The surface this binder covers is mostly helical, with a hydrophobic patch bordered by acidic side chains and a short stretch of loop. It belongs to a signal transducing protein from Bacteroidota, possibly one domain of it, and the binder is a 126-residue nanobody. Every structure and outcome here is a computed estimate, presumably sensible but never measured.

Target sequence: MRDWQSVFKDNREYRALIVKEVLEDLDMQPVIVNKKVSAYGFGNFEIFVAPDQVIRAIKIIKEEIKFE

Starting nanobody: QVQLQESGGGLVQAGGSLRLSCAASERISSFGALGWFRQGPGKEREFAAAIRSKGGSTYYADSVKGRFTISRDNDKNTVYLQMNSLKPDDTAVYYCAASRYPLRGIAHLPEVWNYWGQGTQVTVSS

Predicted structure:
Amino acid sequence: MRDWQSVFKDNREYRALIVKEVLEDLDMQPVIVNKKVSAYGFGNFEIFVAPDQVIRAIKIIKEEIKFE
Amino acid sequence: QVQLQESGGGLVQAGGSLRLSCAASERISSFGALGWFRQGPGKEREFAAAIRSKGGSTYYADSVKGRFTISRDNDKNTVYLQMNSLKPDDTAVYYCAASRYPLRGIAHLPEVWNYWGQGTQVTVSS
């Protein structure tokens, strides 16, 4: 995955999974990566997309996905 | 403001059938997904079935696949769960749920569902 970029991170897995499902529904190829340290649960789940999808993914996340 | 109301629960003999209904206070086509969960005695709430608004794709828990059918009627603003070949292990409170987002592989997670009904009891006697 050369040059793929993180477009979303959250310590709550379900939120990252929602982002992944929304982007997949729009024909993108997001990948979820668990970056938590096993002790104490520090870190996040992150969503990566290919370079040509970064701008579109960021816009979709900002405009169409609202948590809380 | 979204309200979901289940109906159709009751007592049924093993091998029998029931159809649950869930009426929504908003048009069901406005949700990304609709679904059913259940909670049996002493168990955690578990996924049963889901239907996506776009395209109508369905997804089922392995424990109900082949026996349960989720469907919807947009004109009646209602989601259904047809339950056939019922077993005593199907005894549970059944909850209707709705999500703003399309759900596929994560529909089994309660955390991804935004709205929940109050539940309807289904009891299957042997």

Numbering is sequential along each chain, with no antibody scheme. The target's patch comprises Tyr14, Leu17, Ile18, Val22 and Ile65, with Glu21, Glu24, Asp25, Glu64 and Lys66 alongside. The nanobody reaches this surface mainly through CDR3, with help from CDR2. All mutations are in the nanobody, and each variant is made from and compared with the best design so far, the parent sequence.

In CDR3, Gly105 makes a backbone hydrogen bond to the target's Glu21. How would you characterise the impact of G105E on the bound state?

Result: The predicted bound state is about as stable, and the parent stays. The bond persists and the binder's Ile106 gains another to Glu21, perhaps offsetting the like charge that Glu105 brings close.

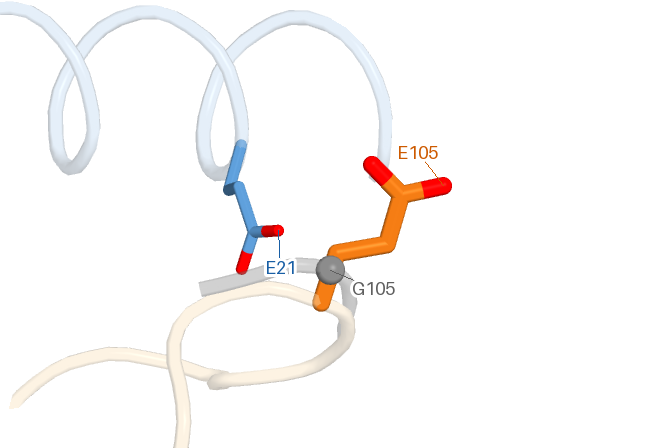
G105E beside Glu21, with the old side chain gray, the new one orange and the target blue. Each close-up shows one of several predicted models, with close polar atoms joined by dashes; the discussion ignores those that don't recur across predictions.

Ile106 rests against the target's Leu17, Ile18 and Glu21, while Leu109 grazes Leu17. Do I106R and L109V cost us anything?

Result: Yes, predicted binding falls, and both are dropped. No reliable pose emerges, though a charge probably sits poorly against this hydrophobic patch.

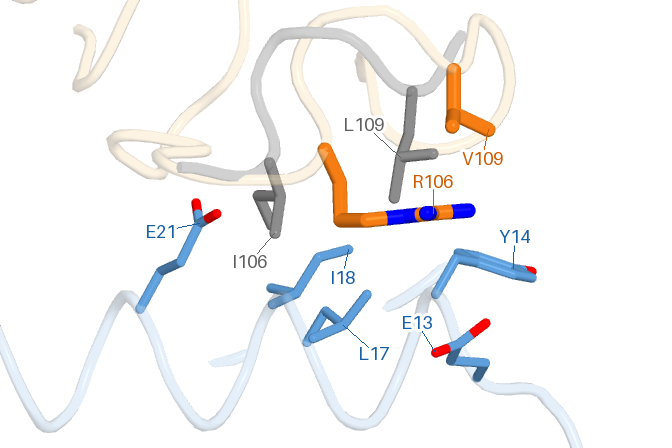
I106R and L109V with the target's Tyr14, Leu17, Ile18 and Glu21.

Arg104 bonds through its backbone to the target's Glu21 and forms a salt bridge with Glu24, while Glu111 lies against Tyr14. What do R104N and E111W do to binding strength?

Result: Predicted strength decreases, so the parent stays. The pose is uncertain, and either the lost charge or tryptophan's bulk could be responsible.

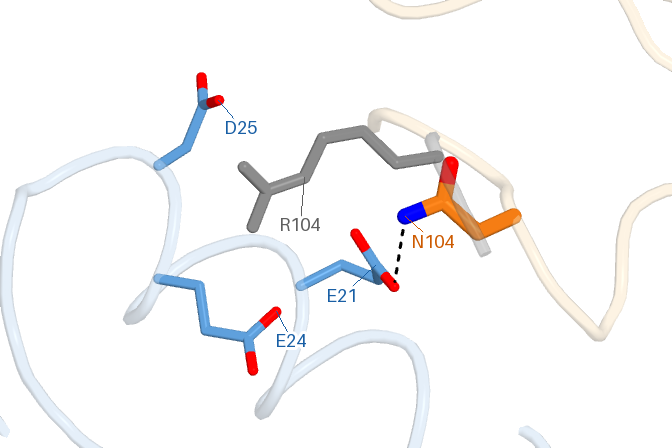
R104N near the target's Glu21, Glu24 and Asp25.

Take Arg104 again, bonded to the target's Glu21 and Glu24, and Leu109, just reaching Leu17. True or false: with R104K and L109M, the nanobody binds less well than the parent sequence?

Result: False; it is predicted to bind better and becomes the parent. Lys104 keeps the backbone bond but loses the salt bridge, Met109 settles against Tyr14 and Leu17, and the binder's Ile106 adds a backbone bond to Glu21. Methionine's longer, flexible chain plausibly covers the patch better, although neither mutation is tested alone.

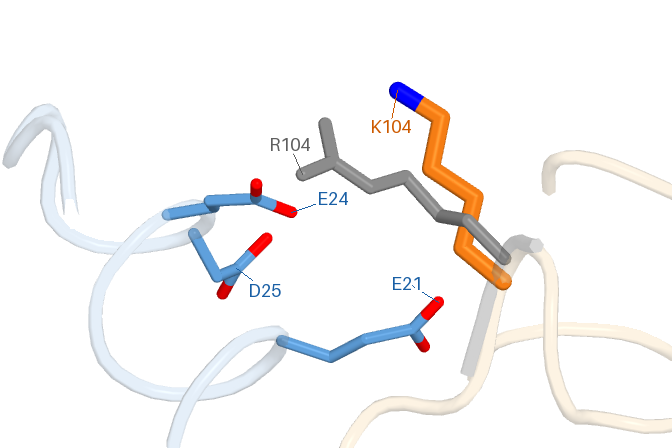
R104K near the target's Glu21, Glu24 and Asp25.

Ile106 now combines that bond with its packing against the target's Leu17, Ile18 and Glu21. Which binds more tightly, the I106L variant or the parent sequence?

Result: The parent, by a wide predicted margin, and it stays. The variant cannot be placed with confidence. Since leucine matches isoleucine in size and hydrophobicity, the position of the branch seems to matter.

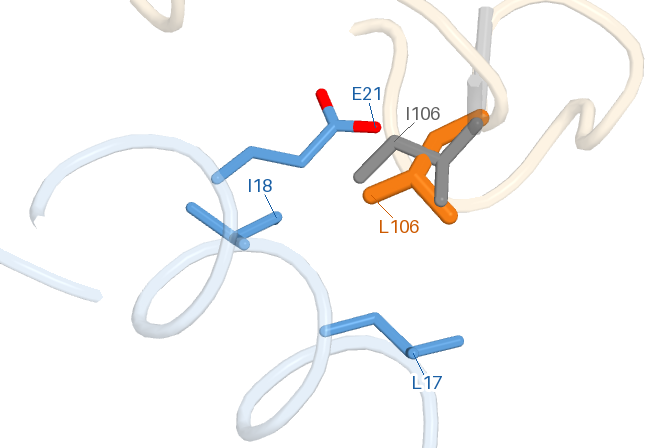
I106L with the target's Leu17, Ile18 and Glu21.

Gly105 still bonds through its backbone to the target's Glu21. How does G105E affect the bound state in this newer parent?

Result: Modelled stability is essentially unaltered, and glycine stays. Glu105 keeps the bond, as suits a contact that needs no side chain.

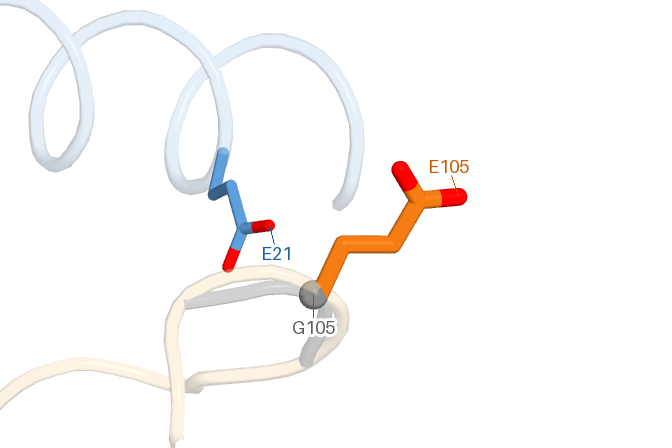
G105E beside the target's Glu21.

Tyr101, in CDR3, lies across the target's Ile18, Val22 and Ile65 and hydrogen bonds to the backbone of Lys66. Ile106 holds Leu17, Ile18 and Glu21. Is there a price for Y101M with I106V?

Result: Yes, predicted binding weakens, and the parent stays. The nanobody takes a different pose, with Met101 against Val22 and Glu64, and Val106 against Glu21, Val22 and Asp25. Both lose Ile18, suggesting that the smaller side chains cannot hold the original arrangement.

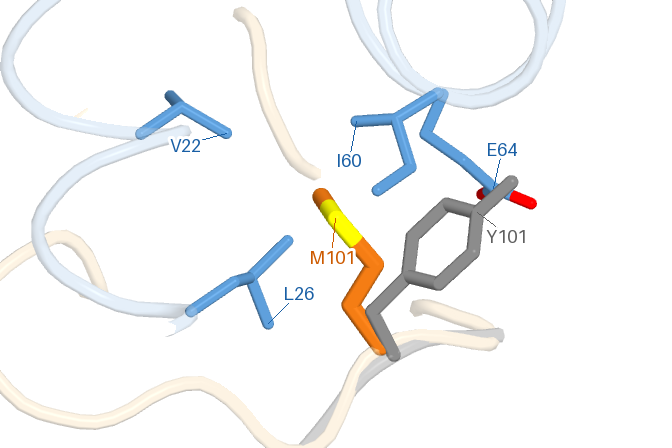
Y101M with the target's Val22, Leu26, Ile60 and Glu64, the old binder laid onto the new pose.

Arg100 has no lasting contact, whereas Tyr101 spans the target's Ile18, Val22, Ile65 and Lys66. What happens to binding strength with R100Y and Y101I?

Result: Computed strength drops sharply, and both are discarded. There is no dependable pose; an aromatic ring next door apparently cannot stand in for Tyr101.

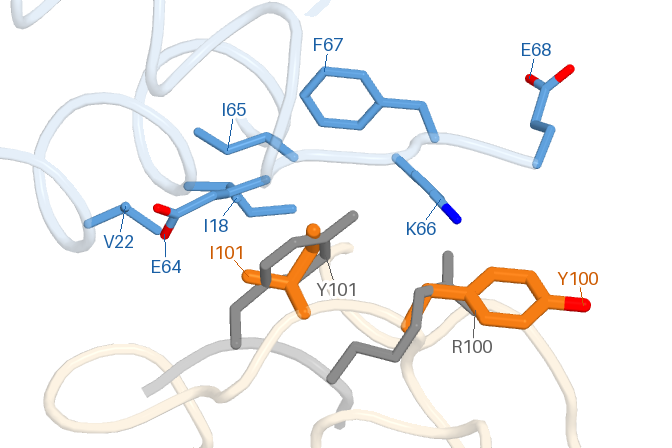
R100Y and Y101I with target residues including Ile18, Val22, Ile65 and Lys66.

Ala107 sits in CDR3 without consistently touching the target. True or false: A107V leaves the nanobody binding less well?

Result: False; predicted binding improves, and A107V joins the parent sequence. Val107 makes no consistent contact either, so the contacts do not explain the gain.

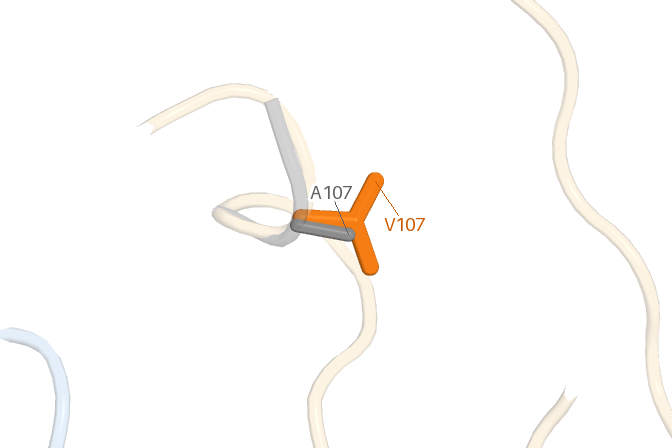
A107V, with no target residue close enough to be drawn.

Lys54, in CDR2, has no stable partner, and Leu103, in CDR3, brushes the target's Glu21. Which binds more tightly, the parent or the variant with K54R and L103I?

Result: The variant is predicted to, and it becomes the parent. Arg54 forms a salt bridge with the target's Asp25, while Ile103 still only brushes Glu21. Arginine's reach and broad charged tip offer a likely explanation, but L103I may contribute.

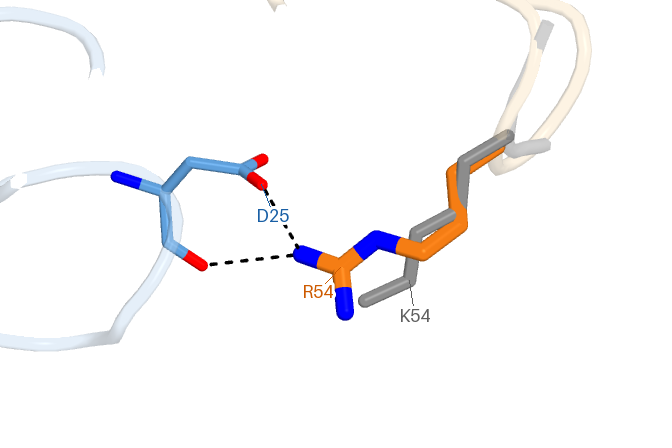
K54R beside the target's Asp25.

Val112, in CDR3, sits against the target's Ile18. What does V112F do to the bound state?

Result: The bound state is predicted to be greatly destabilised, so valine stays. No convincing pose appears, possibly because the ring is too large for the space.

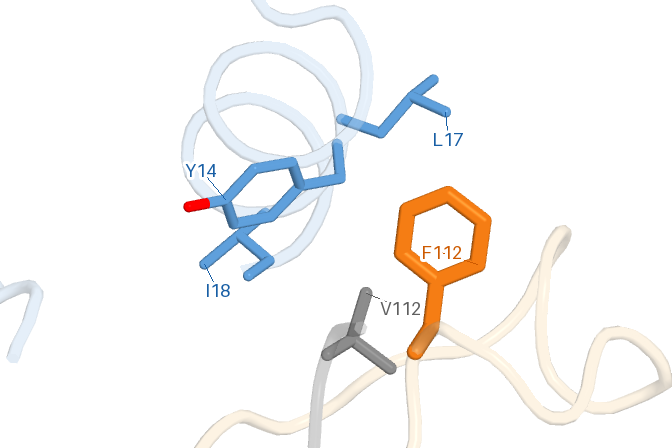
V112F with the target's Tyr14, Leu17 and Ile18.

Tyr101 meets the target's Ile18, Val22, Ile65 and Lys66, and Met109 covers Tyr14 and Leu17. Do Y101V and M109F cost us any binding?

Result: Yes, a great deal in the prediction, and neither is kept. The pose is unresolved. Valine may leave a gap, and rigid phenylalanine may fit less readily than methionine.

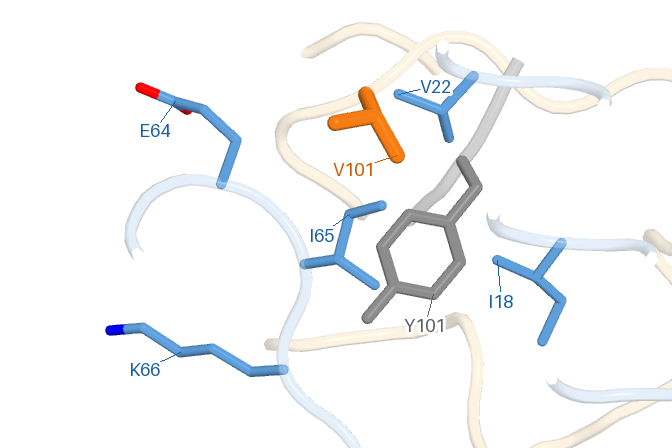
Y101V with the target's Ile18, Val22, Glu64, Ile65 and Lys66.

Arg54 pairs with the target's Asp25, and the backbone of Lys104 bonds to Glu21. How do R54E and K104Y change binding strength?

Result: Predicted strength falls steeply, and the parent stays. Tyr104 keeps the backbone bond, leans on Glu21 and hydrogen bonds to Glu24, but Glu54 loses Asp25. Removing two positive charges and adding a negative one near this acidic surface probably outweighs the new contacts.

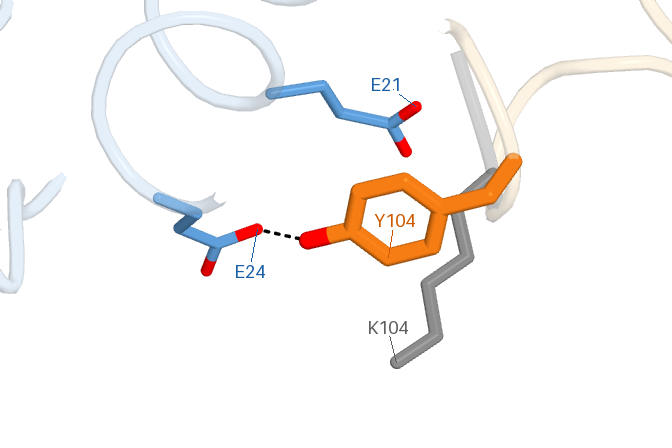
K104Y with the target's Glu21 and Glu24.

Consider Tyr101 alone, with its hold on the target's Ile18, Val22, Ile65 and Lys66. True or false: Y101R binds less well than the parent sequence?

Result: True; it is expected to bind far less well and is dropped. No trustworthy pose is found. Arginine is long, but presumably too polar to replace a ring over hydrophobic residues.

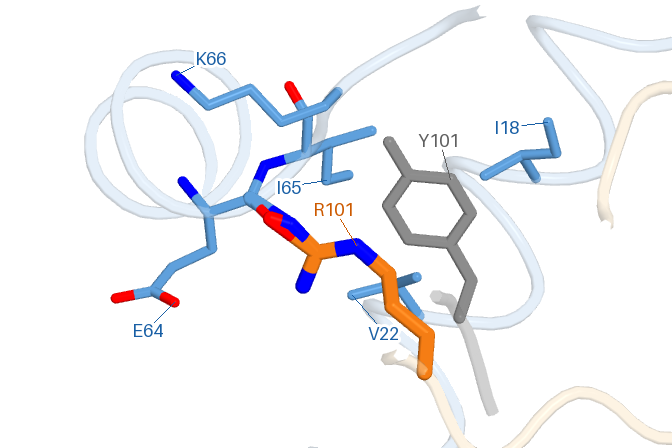
Y101R with the target's Ile18, Val22, Glu64, Ile65 and Lys66.

Pro102, in CDR3, rests on the target's Asp25. Which holds the target more tightly, P102Y or the parent?

Result: The parent, by far in the prediction, so proline stays. Tyr102 only skims Glu21 and Asp25, suggesting that its bulky ring cannot reproduce proline's close fit.

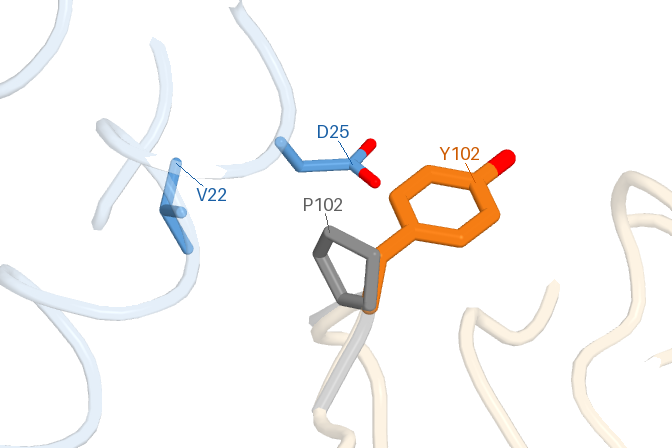
P102Y with the target's Val22 and Asp25.

Starting from that same contact between Pro102 and the target's Asp25, how would you describe the effect of P102R on the bound state?

Result: Its computed stability is about the same, and the parent is retained. Arg102 lies against Asp25 and adds a salt bridge to it, which may compensate for losing proline's rigidity.

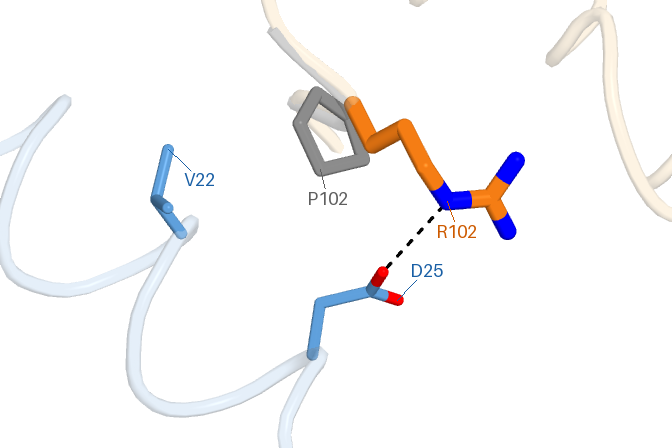
P102R with the target's Val22 and Asp25.

Arg52 and Arg54, both in CDR2, form salt bridges with the target's Asp25. Do we give up anything with R52L and R54S?

Result: Yes, the predicted loss is large, and both arginines stay. Neither replacement keeps a lasting contact, and the binder's Ile106 loses its backbone bond to Glu21. The charge pairing may also help to seat CDR3.

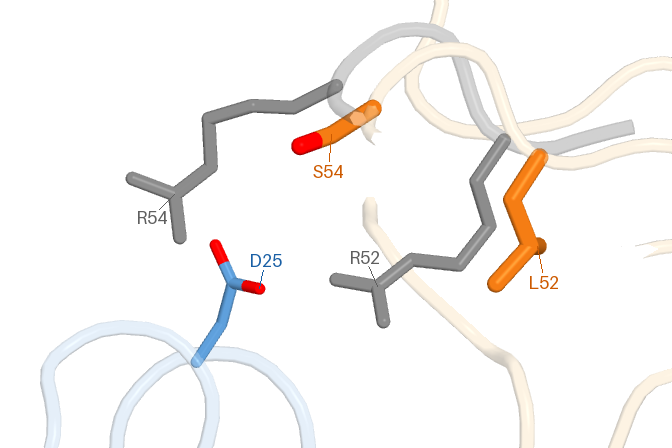
R52L and R54S near the target's Asp25.

Arg54 engages the target's Asp25, while Tyr101 reaches Ile18, Val22, Ile65 and Lys66. What is the impact of R54Q and Y101D on binding strength?

Result: Modelled strength decreases greatly, and the parent stays. The pose is unreliable, but losing a salt bridge and offering an acid to the hydrophobic patch could both hurt.

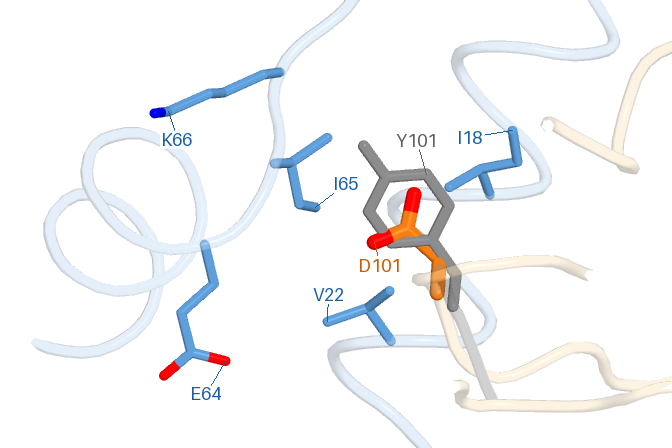
Y101D with the target's Ile18, Val22, Glu64, Ile65 and Lys66, the variant laid onto the earlier design's pose.

Arg52 pairs with the target's Asp25, and Glu111 lies against Tyr14. True or false: with R52K and E111Q, the nanobody no longer binds as well?

Result: False; it is predicted to bind about as well, though the parent is kept. Lys52 preserves the salt bridge and Gln111 the packing, so positive charge seems sufficient at 52 and negative charge unnecessary at 111.

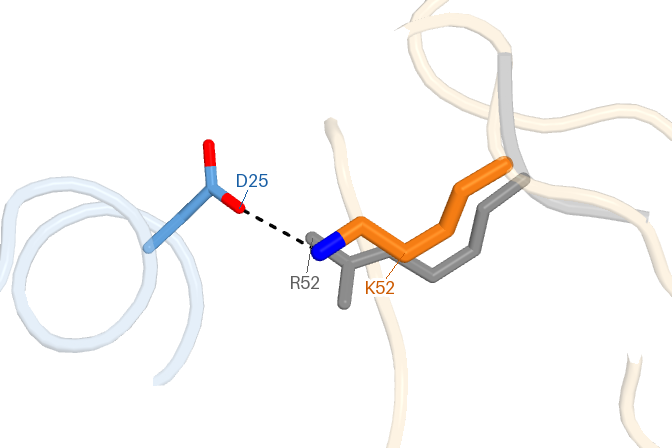
R52K beside the target's Asp25.

The best design overall carries K54R, L103I, R104K, A107V and L109M. It is predicted to bind far better than the starting nanobody, with moderate confidence in the modelled interface.

Final sequence: QVQLQESGGGLVQAGGSLRLSCAASERISSFGALGWFRQGPGKEREFAAAIRSRGGSTYYADSVKGRFTISRDNDKNTVYLQMNSLKPDDTAVYYCAASRYPIKGIVHMPEVWNYWGQGTQVTVSS

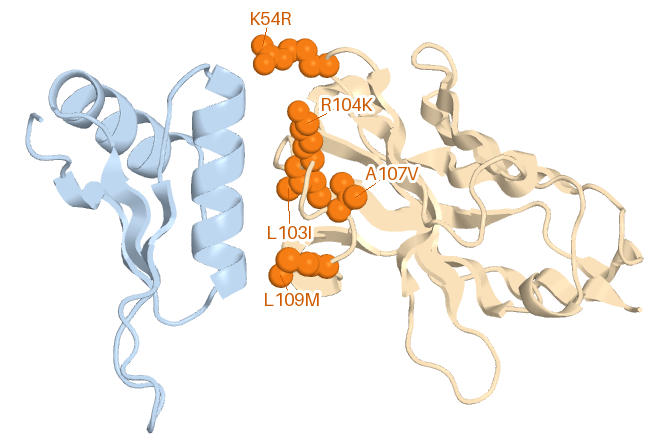
The final complex, with the target pale blue, the binder pale orange and side chains that differ from the start as orange spheres.

What, then, does this target want from a binder? The predictions favor closely fitted hydrophobic side chains in CDR3: Tyr101 across the target's Ile18, Val22 and Ile65, with a hydrogen bond to Lys66; Ile106 on Leu17 and Ile18; flexible Met109 on Tyr14 and Leu17; and small Val112 on Ile18. At the acidic border, they favor backbone hydrogen bonds from binder positions 104 to 106 to Glu21, and positive side chains at 52 and 54 facing Asp25. Valine is preferred to alanine at 107, for reasons the contacts do not reveal.

There is room for glutamate at 105, arginine at 102, and lysine at 52 together with glutamine at 111. The predictions argue against replacing Tyr101, altering even the branching of Ile106, putting aromatic rings at 102 or 112, and stripping positive charge from the CDR2 positions that face the target's Asp25.